Biochemist: The target is a DUF11 domain-containing protein from Streptomycetaceae: MSIGRRGWWRIGIAAALCVAGTGTAAVASGEAPAGVRPAVSADEQRAPNSEDGLQVVSVSVDRTKVRGLTVVRALLANLGPNPVTDRFTATVRLPKGVTVEGRIFPDDCRLDDRGRELTCRFRKGLGLRRTATVLVPLRVADDVRPGQRLAGTVSLQDPDHPTRSAPTRAYTIDVQ

The starting binder is: MLYRITIPIEIDGKIHTKKKYVYVEDDDVSSLKSILEKLADEGVWPILEELLKNNINVISFDLEPKKLD

Predicted starting complex, target first:
């Protein structure tokens, strides 16, 4: 497990098999009951909420340099058990030190006045096992120093059930 | 087991569909979450980012997995 390579997934989409060589610490036998690292996000917390299984599956951001460009990529899914039938929102909290620069997906996103909170509404709900995506292109500001890690979050909210929390997943931007 | 991943992409009110097939060999990769993450890294981000870069009016972009018997 010393090589932190992407051995977890060498999927040839057309017929490749996905083998999640997710980081393991000799846990082959322990994986059956609660293999803590069969997936890249092995320490993903279980959200004990009763919402319809909306989850932030992953958030990835390519590292970049001061004044550089990058993109926050969020993969969202409804893992069940119930469909989400009404429009839902994703909220991207942006760290200080970045600004949105470029085209955001989906097309119904609004940034607050401080440039810190981006709220994206999806046009419809999300069926069981379906996904949604958010792309947020960012510019790293001039006053960020090389070596800084800028932290943010992505969270989900069902507007029809505002009192239930949706999973929130943190991300970092490594500025080099 | 075999999954078909359907990617409906709505552009200007018209749906374009791409399909990809993924085999899942064992239980440590059978998590739907892990499968979706892999497909996003290999297919979704390159496709969606290219469409947006070319100013294509993408309205929706999602993955619809289906287990095949």
């Amino acid at each position: 497990m010393s090589i932190g390579r992407r051995g977890w997934w060498r999927i040839g989409i057309a017929a490749a098999l996905c083998v999640a060589g997710t980081g393991t610490a000799a846990v082959a036998s322990g994986e059956a009951p609660a293999g803590v690292r069969p997936a890249v996000s092995a320490d993903e917390q279980r959200a004990p909420n009763s919402e319809d299984g909306l989850q932030v599956v992953s958030v990835s951001v390519d590292r970049t340099k001061v004044r550089g460009l990058t993109v926050v990529r969020a993969l969202l899914a409804n893992l069940g058990p119930n469909p989400v039938t009404d429009r839902f929102t994703a909220t991207v909290r942006l760290p200080k030190g970045v600004t949105v620069e470029g085209r955001i997906f989906p097309d119904d996103c609004r940034l607050d006045d401080r440039g810190r909170e981006l709220t994206c509404r999806f046009r419809k709900g999300l069926g069981l096992r379906r996904t949604a995506t958010v792309l947020v292109p960012l510019r790293v500001a001039d006053d960020v120093r090389p070596g800084q890690r800028l932290a943010g979050t992505v969270s989900l909210q069902d507007p029809d059930h505002p009192t239930r929390s949706a999973p929130t997943r943190a991300y970092t931007i490594d500025v080099q | 087991m075999l999954y078909r991943i359907t990617i409906p992409i709505e552009i200007d009110g018209k749906i374009h569909t791409k399909k990809k097939y993924v085999y899942v060999e064992d239980d440590d990769v059978s998590s739907l979450k892990s499968i979706l993450e892999k497909l996003a890294d290999e297919g979704v981000w390159p496709i969606l980012e290219e469409l947006l870069k070319n100013n294509i009016n993408v309205i929706s972009f999602d993955l619809e997995p289906k287990k095949l018997d």

Structural biologist: All structures and effects on binding here are computed predictions, unconfirmed by measurement.

Biochemist: What does E10→F do in the binder's first strand?

Structural biologist: It is predicted to impair binding. E10 has no steady target partner and the variant cannot be placed reliably, so contacts offer no explanation.

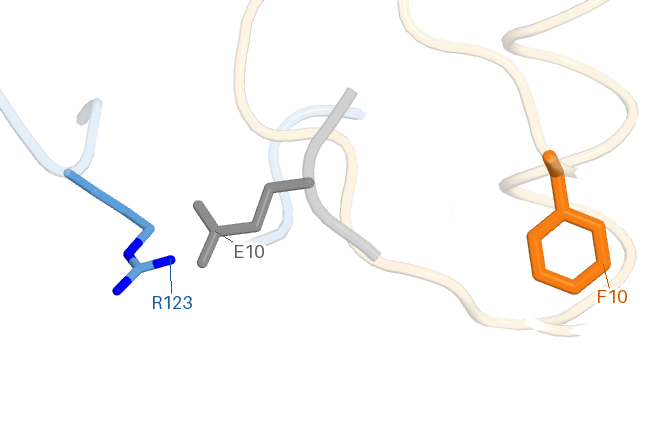
E10→F is shown near target R123, with the old side chain gray, the new one orange and the target blue. The close-ups each come from a single predicted structure, whose polar contacts are dashed; the discussion ignores those that don't recur across predictions.

Biochemist: And P65→D, in the third strand?

Structural biologist: This change is predicted to be harmful. Proline rests against target R129. Aspartate could in principle pair with that arginine, but no dependable binding pose emerges.

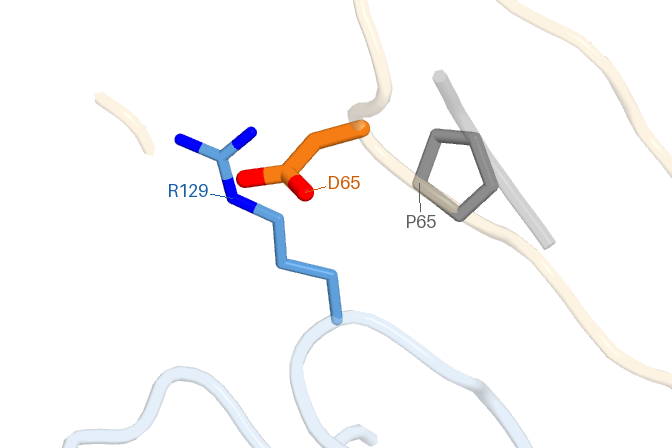
P65→D is shown with target R129.

Biochemist: What about W45→I, in the helix?

Structural biologist: The variant is predicted to bind more weakly. Tryptophan spans target R73, A74, L75, T133 and L135. Isoleucine is probably too small to cover that patch, though the variant's placement is uncertain.

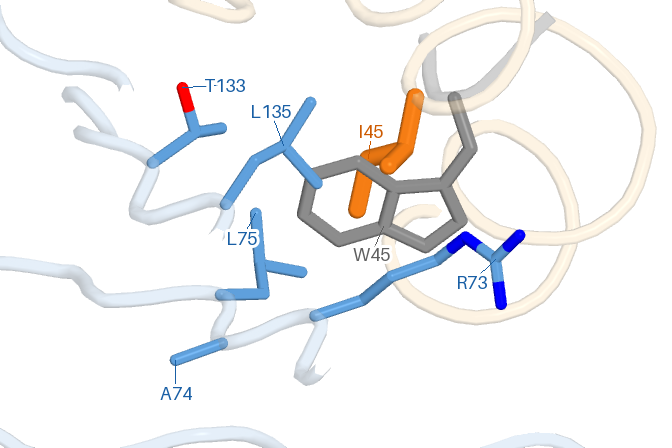
W45→I is shown with target R73, A74, L75, T133 and L135.

Biochemist: How does G43→I fare, in the same helix?

Structural biologist: It is predicted to improve binding greatly, and replaces the start as the reference for further changes. Neither residue contacts the target steadily in this trial, while the binder shifts and its I59 leaves target R123. Replacing flexible glycine may steady the helix, but the contacts don't explain the gain.

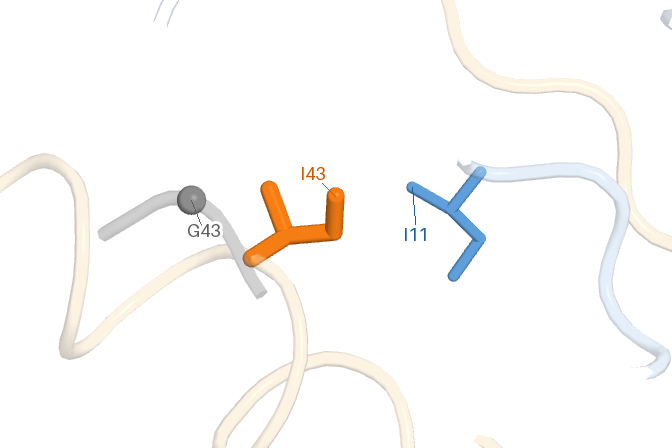
G43→I is shown with target I11.

Biochemist: What follows from P8→K, in the first strand?

Structural biologist: It is predicted to be beneficial and joins the reference. Proline has no lasting contact, whereas lysine sits near target R130, an ordinarily unfavorable pairing of positive charges. The benefit may be indirect: the pose shifts, and binder D62 gains packing against R130 and a hydrogen bond to the target's T131 backbone.

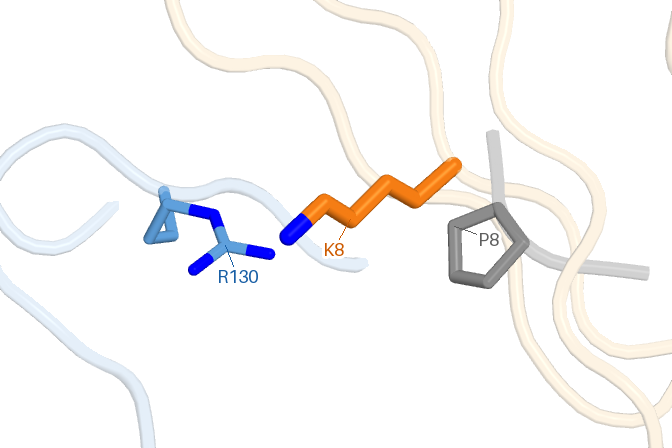
P8→K is shown with target R130.

Biochemist: And I59→K, in the third strand?

Structural biologist: That is predicted to be neutral, so the reference stays. Isoleucine, which lies against target R123 in the current reference, gives way to a lysine that grazes target F105. Binder E37 loses its salt bridge to target R169, perhaps offset by a hydrogen bond from binder K33 to target Q55.

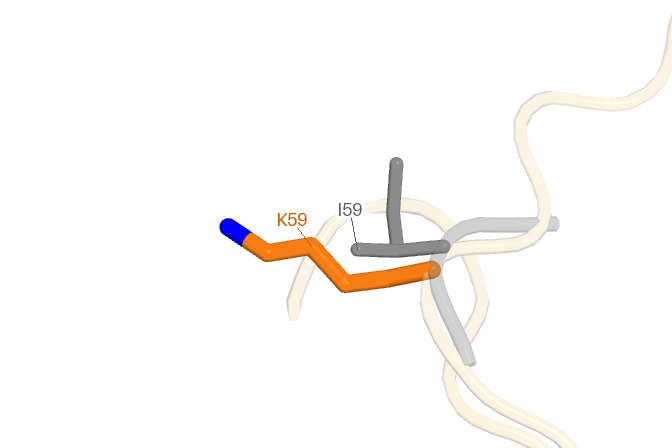
I59→K is shown with no target residue close enough to draw.

Biochemist: What does L36→S do in the helix?

Structural biologist: It is predicted to be strongly deleterious. Leucine nestles against target V57 and T131, while serine only brushes target L75 and T131. Binder D62 also loses its recently gained contacts. A small polar side chain probably leaves this largely nonpolar spot underfilled.

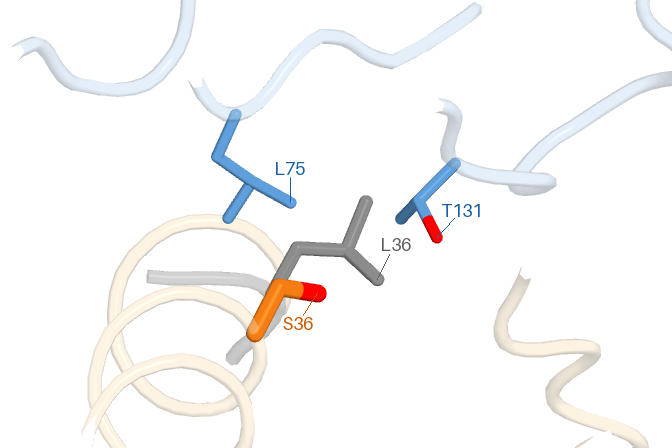
L36→S is shown with target L75 and T131.

Biochemist: And its neighbor, E37→M?

Structural biologist: The change is predicted to be harmless, but isn't kept. Methionine preserves glutamate's packing against target V57 and S58 without the salt bridge to target R169, suggesting that this charge pair is dispensable.

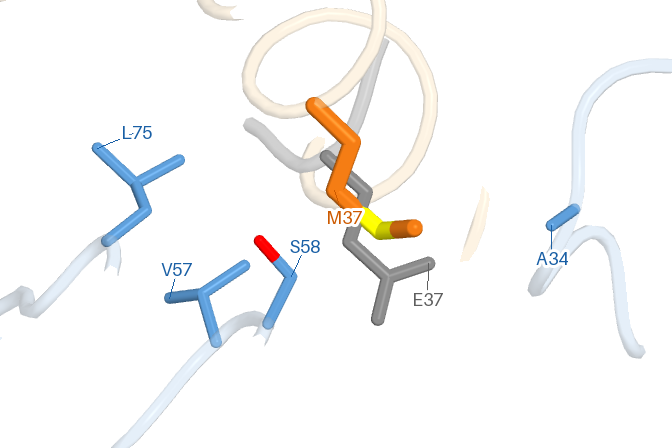
E37→M is shown with target A34, V57, S58 and L75.

Biochemist: How about E64→T, in the third strand?

Structural biologist: Binding is predicted to stay about level, so E64 remains. Threonine still lies against target R130, with a hydrogen bond replacing the salt bridge. At target T131, binder L63 loses a backbone hydrogen bond while binder D62 gains a hydrogen bond, possibly an even trade.

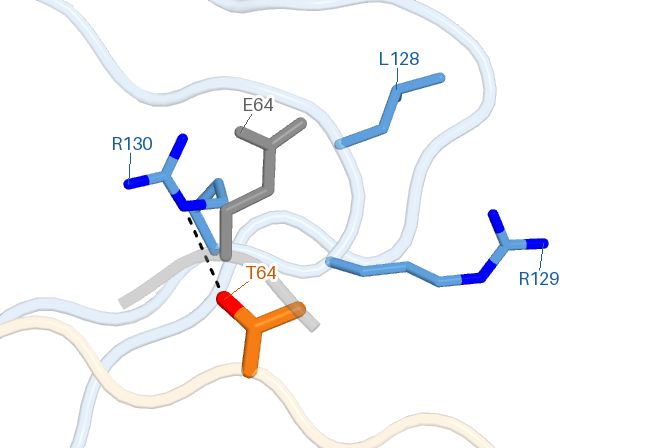
E64→T is shown with target L128, R129 and R130.

Biochemist: What happens with N55→Y, in the loop after the helix?

Structural biologist: It is predicted to be neutral and isn't adopted. Both residues merely skim target R103, so the ring apparently finds little extra surface to cover.

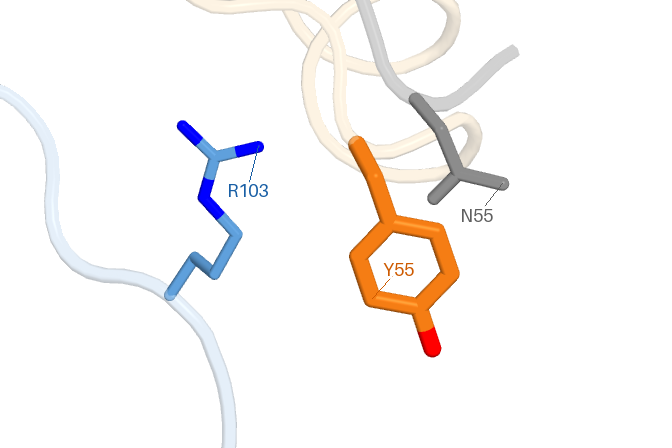
N55→Y is shown with target R103.

Biochemist: And D62→S, in the third strand?

Structural biologist: This variant is predicted to bind more tightly and becomes the reference. Serine keeps the hydrogen bond to the target's T131 backbone but gives up aspartate's packing and salt bridge with target R130. Binder E42 now meets target W9, so the smaller, uncharged residue may let the binder settle more favorably.

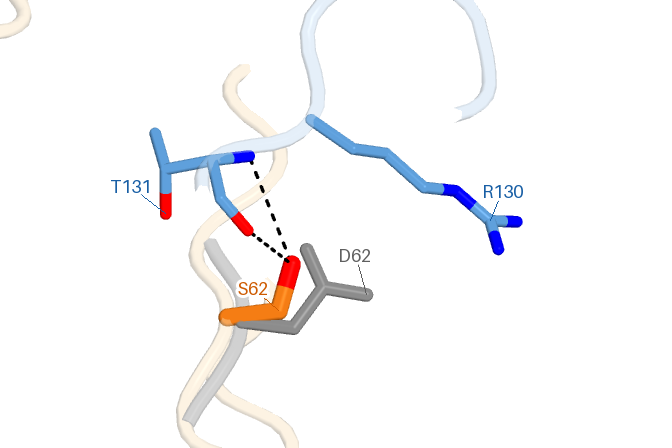
D62→S is shown with target R130 and T131.

Biochemist: What about K33→A, in the helix?

Structural biologist: It is predicted to leave binding much the same, and K33 stays. Lysine leans on target V57 and L79, which alanine scarcely reaches, but also sits near positively charged target R169. Lost packing and relieved repulsion may cancel.

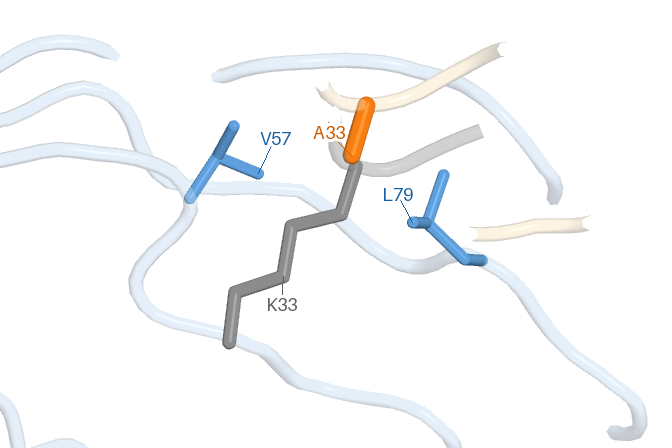
K33→A is shown with target V57 and L79.

Biochemist: How does the helix take W45→V?

Structural biologist: The change is predicted to impair binding. Of tryptophan's broad patch, valine retains only target R73. Binder L48, F61 and L63 pick up contacts, apparently too little to replace the ring.

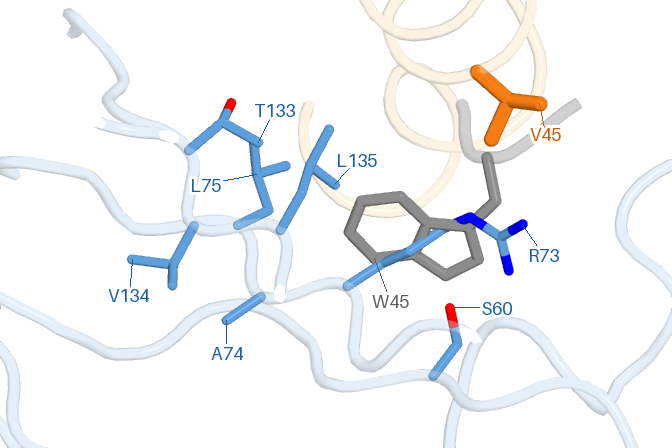
W45→V is shown with target residues including R73, L75, T133 and L135.

Biochemist: And K66→E, in the third strand?

Structural biologist: Reversing that charge is predicted to be harmless, and the reference stands. Neither side chain engages the target steadily, which may explain the tolerance.

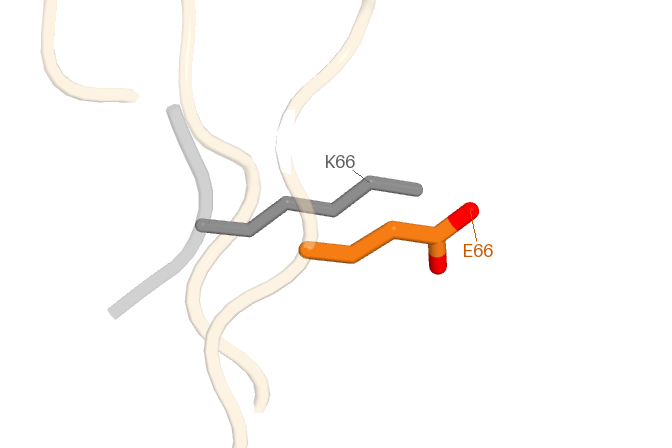
K66→E is shown with no target residue close enough to draw.

Biochemist: What comes of E49→Q, in the helix?

Structural biologist: It is predicted to be neutral, so E49 is retained. Glutamate lies against target R73 and forms a salt bridge with it. Glutamine offers that arginine a hydrogen bond instead, which seems to serve about as well.

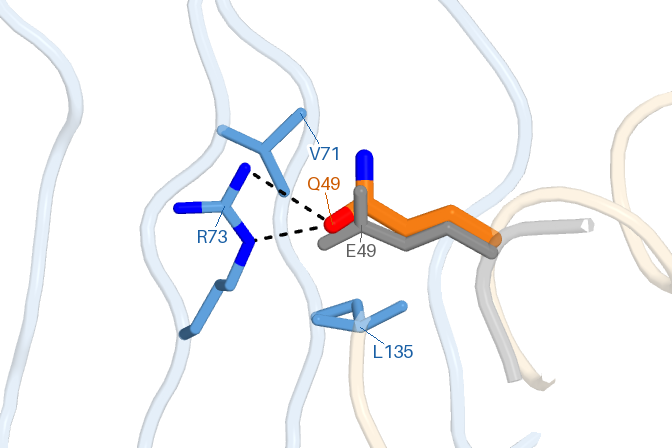
E49→Q is shown with target V71, R73 and L135.

Biochemist: What does W45→I do in the current reference?

Structural biologist: It is predicted to be deleterious here too. Isoleucine keeps target R73 but loses A74, L75, T133 and L135, and binder S62 loses its hydrogen bond to target T131. Being hydrophobic seems insufficient without tryptophan's breadth.

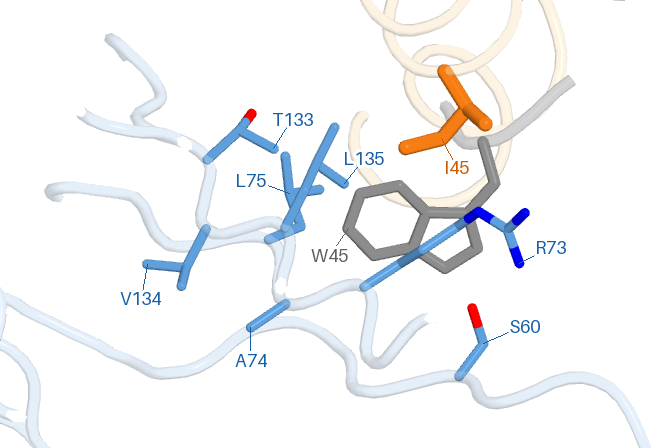
W45→I is shown with target residues including R73, L75, T133 and L135.

Biochemist: And I56→M, in the loop after the helix?

Structural biologist: This change is predicted to be harmless, and the reference is left as it is. Both residues form a hydrogen bond to target R103 through their backbone, which probably makes the choice of side chain less important.

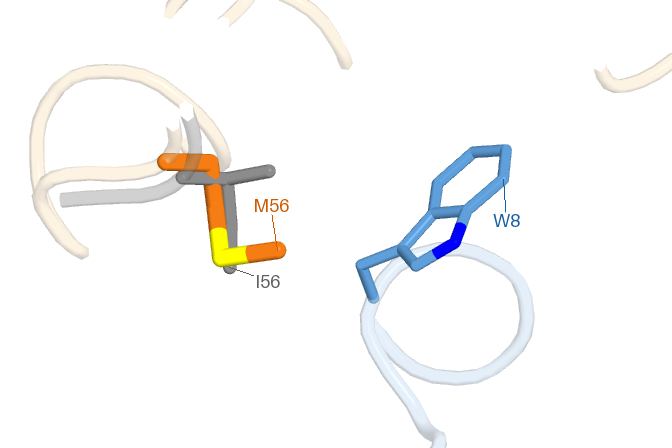
I56→M is shown with target W8.

Biochemist: Which design comes out best overall?

Structural biologist: The one carrying P8→K, G43→I and D62→S: MLYRITIKIEIDGKIHTKKKYVYVEDDDVSSLKSILEKLADEIVWPILEELLKNNINVISFSLEPKKLD

It is predicted to bind far more tightly than the start, with a confidently modelled interface. In this complex, binder V22, E42 and I43 gather around target W9, while binder I47 and L51 meet target I13 and L17, respectively.

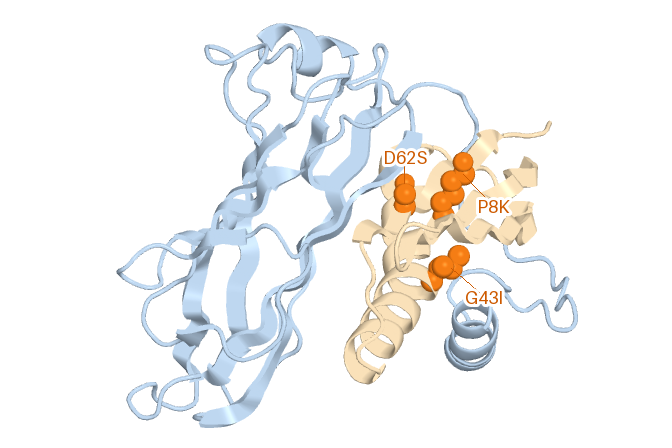
The whole final complex is shown with the target pale blue, the binder pale orange and the side chains that differ from the start as orange spheres.

Biochemist: So what does this target want from a binder?

Structural biologist: The predictions favor a binder helix with a substantial nonpolar face. They want leucine at 36 against target V57 and T131, and tryptophan at 45 across the patch around target L75 and L135. Isoleucine is strongly preferred to glycine at 43, though the reason is uncertain. Binder L48, L52 and V58 cover target F105, but no trial tests them.

Along the binder's third strand, the predictions favor hydrogen bonding to the target's T131 backbone, with serine preferred to aspartate at 62. Lysine is preferred to proline at binder position 8, perhaps indirectly. Individual salt bridges seem less important, since binder positions 37, 49 and 64 each tolerate an uncharged replacement that stays in touch with the target.

The changes to avoid are a small polar residue at 36 and a smaller branched one at 45. Phenylalanine at 10 and aspartate at 65 are also predicted to be harmful in the starting design, for reasons the contacts leave open.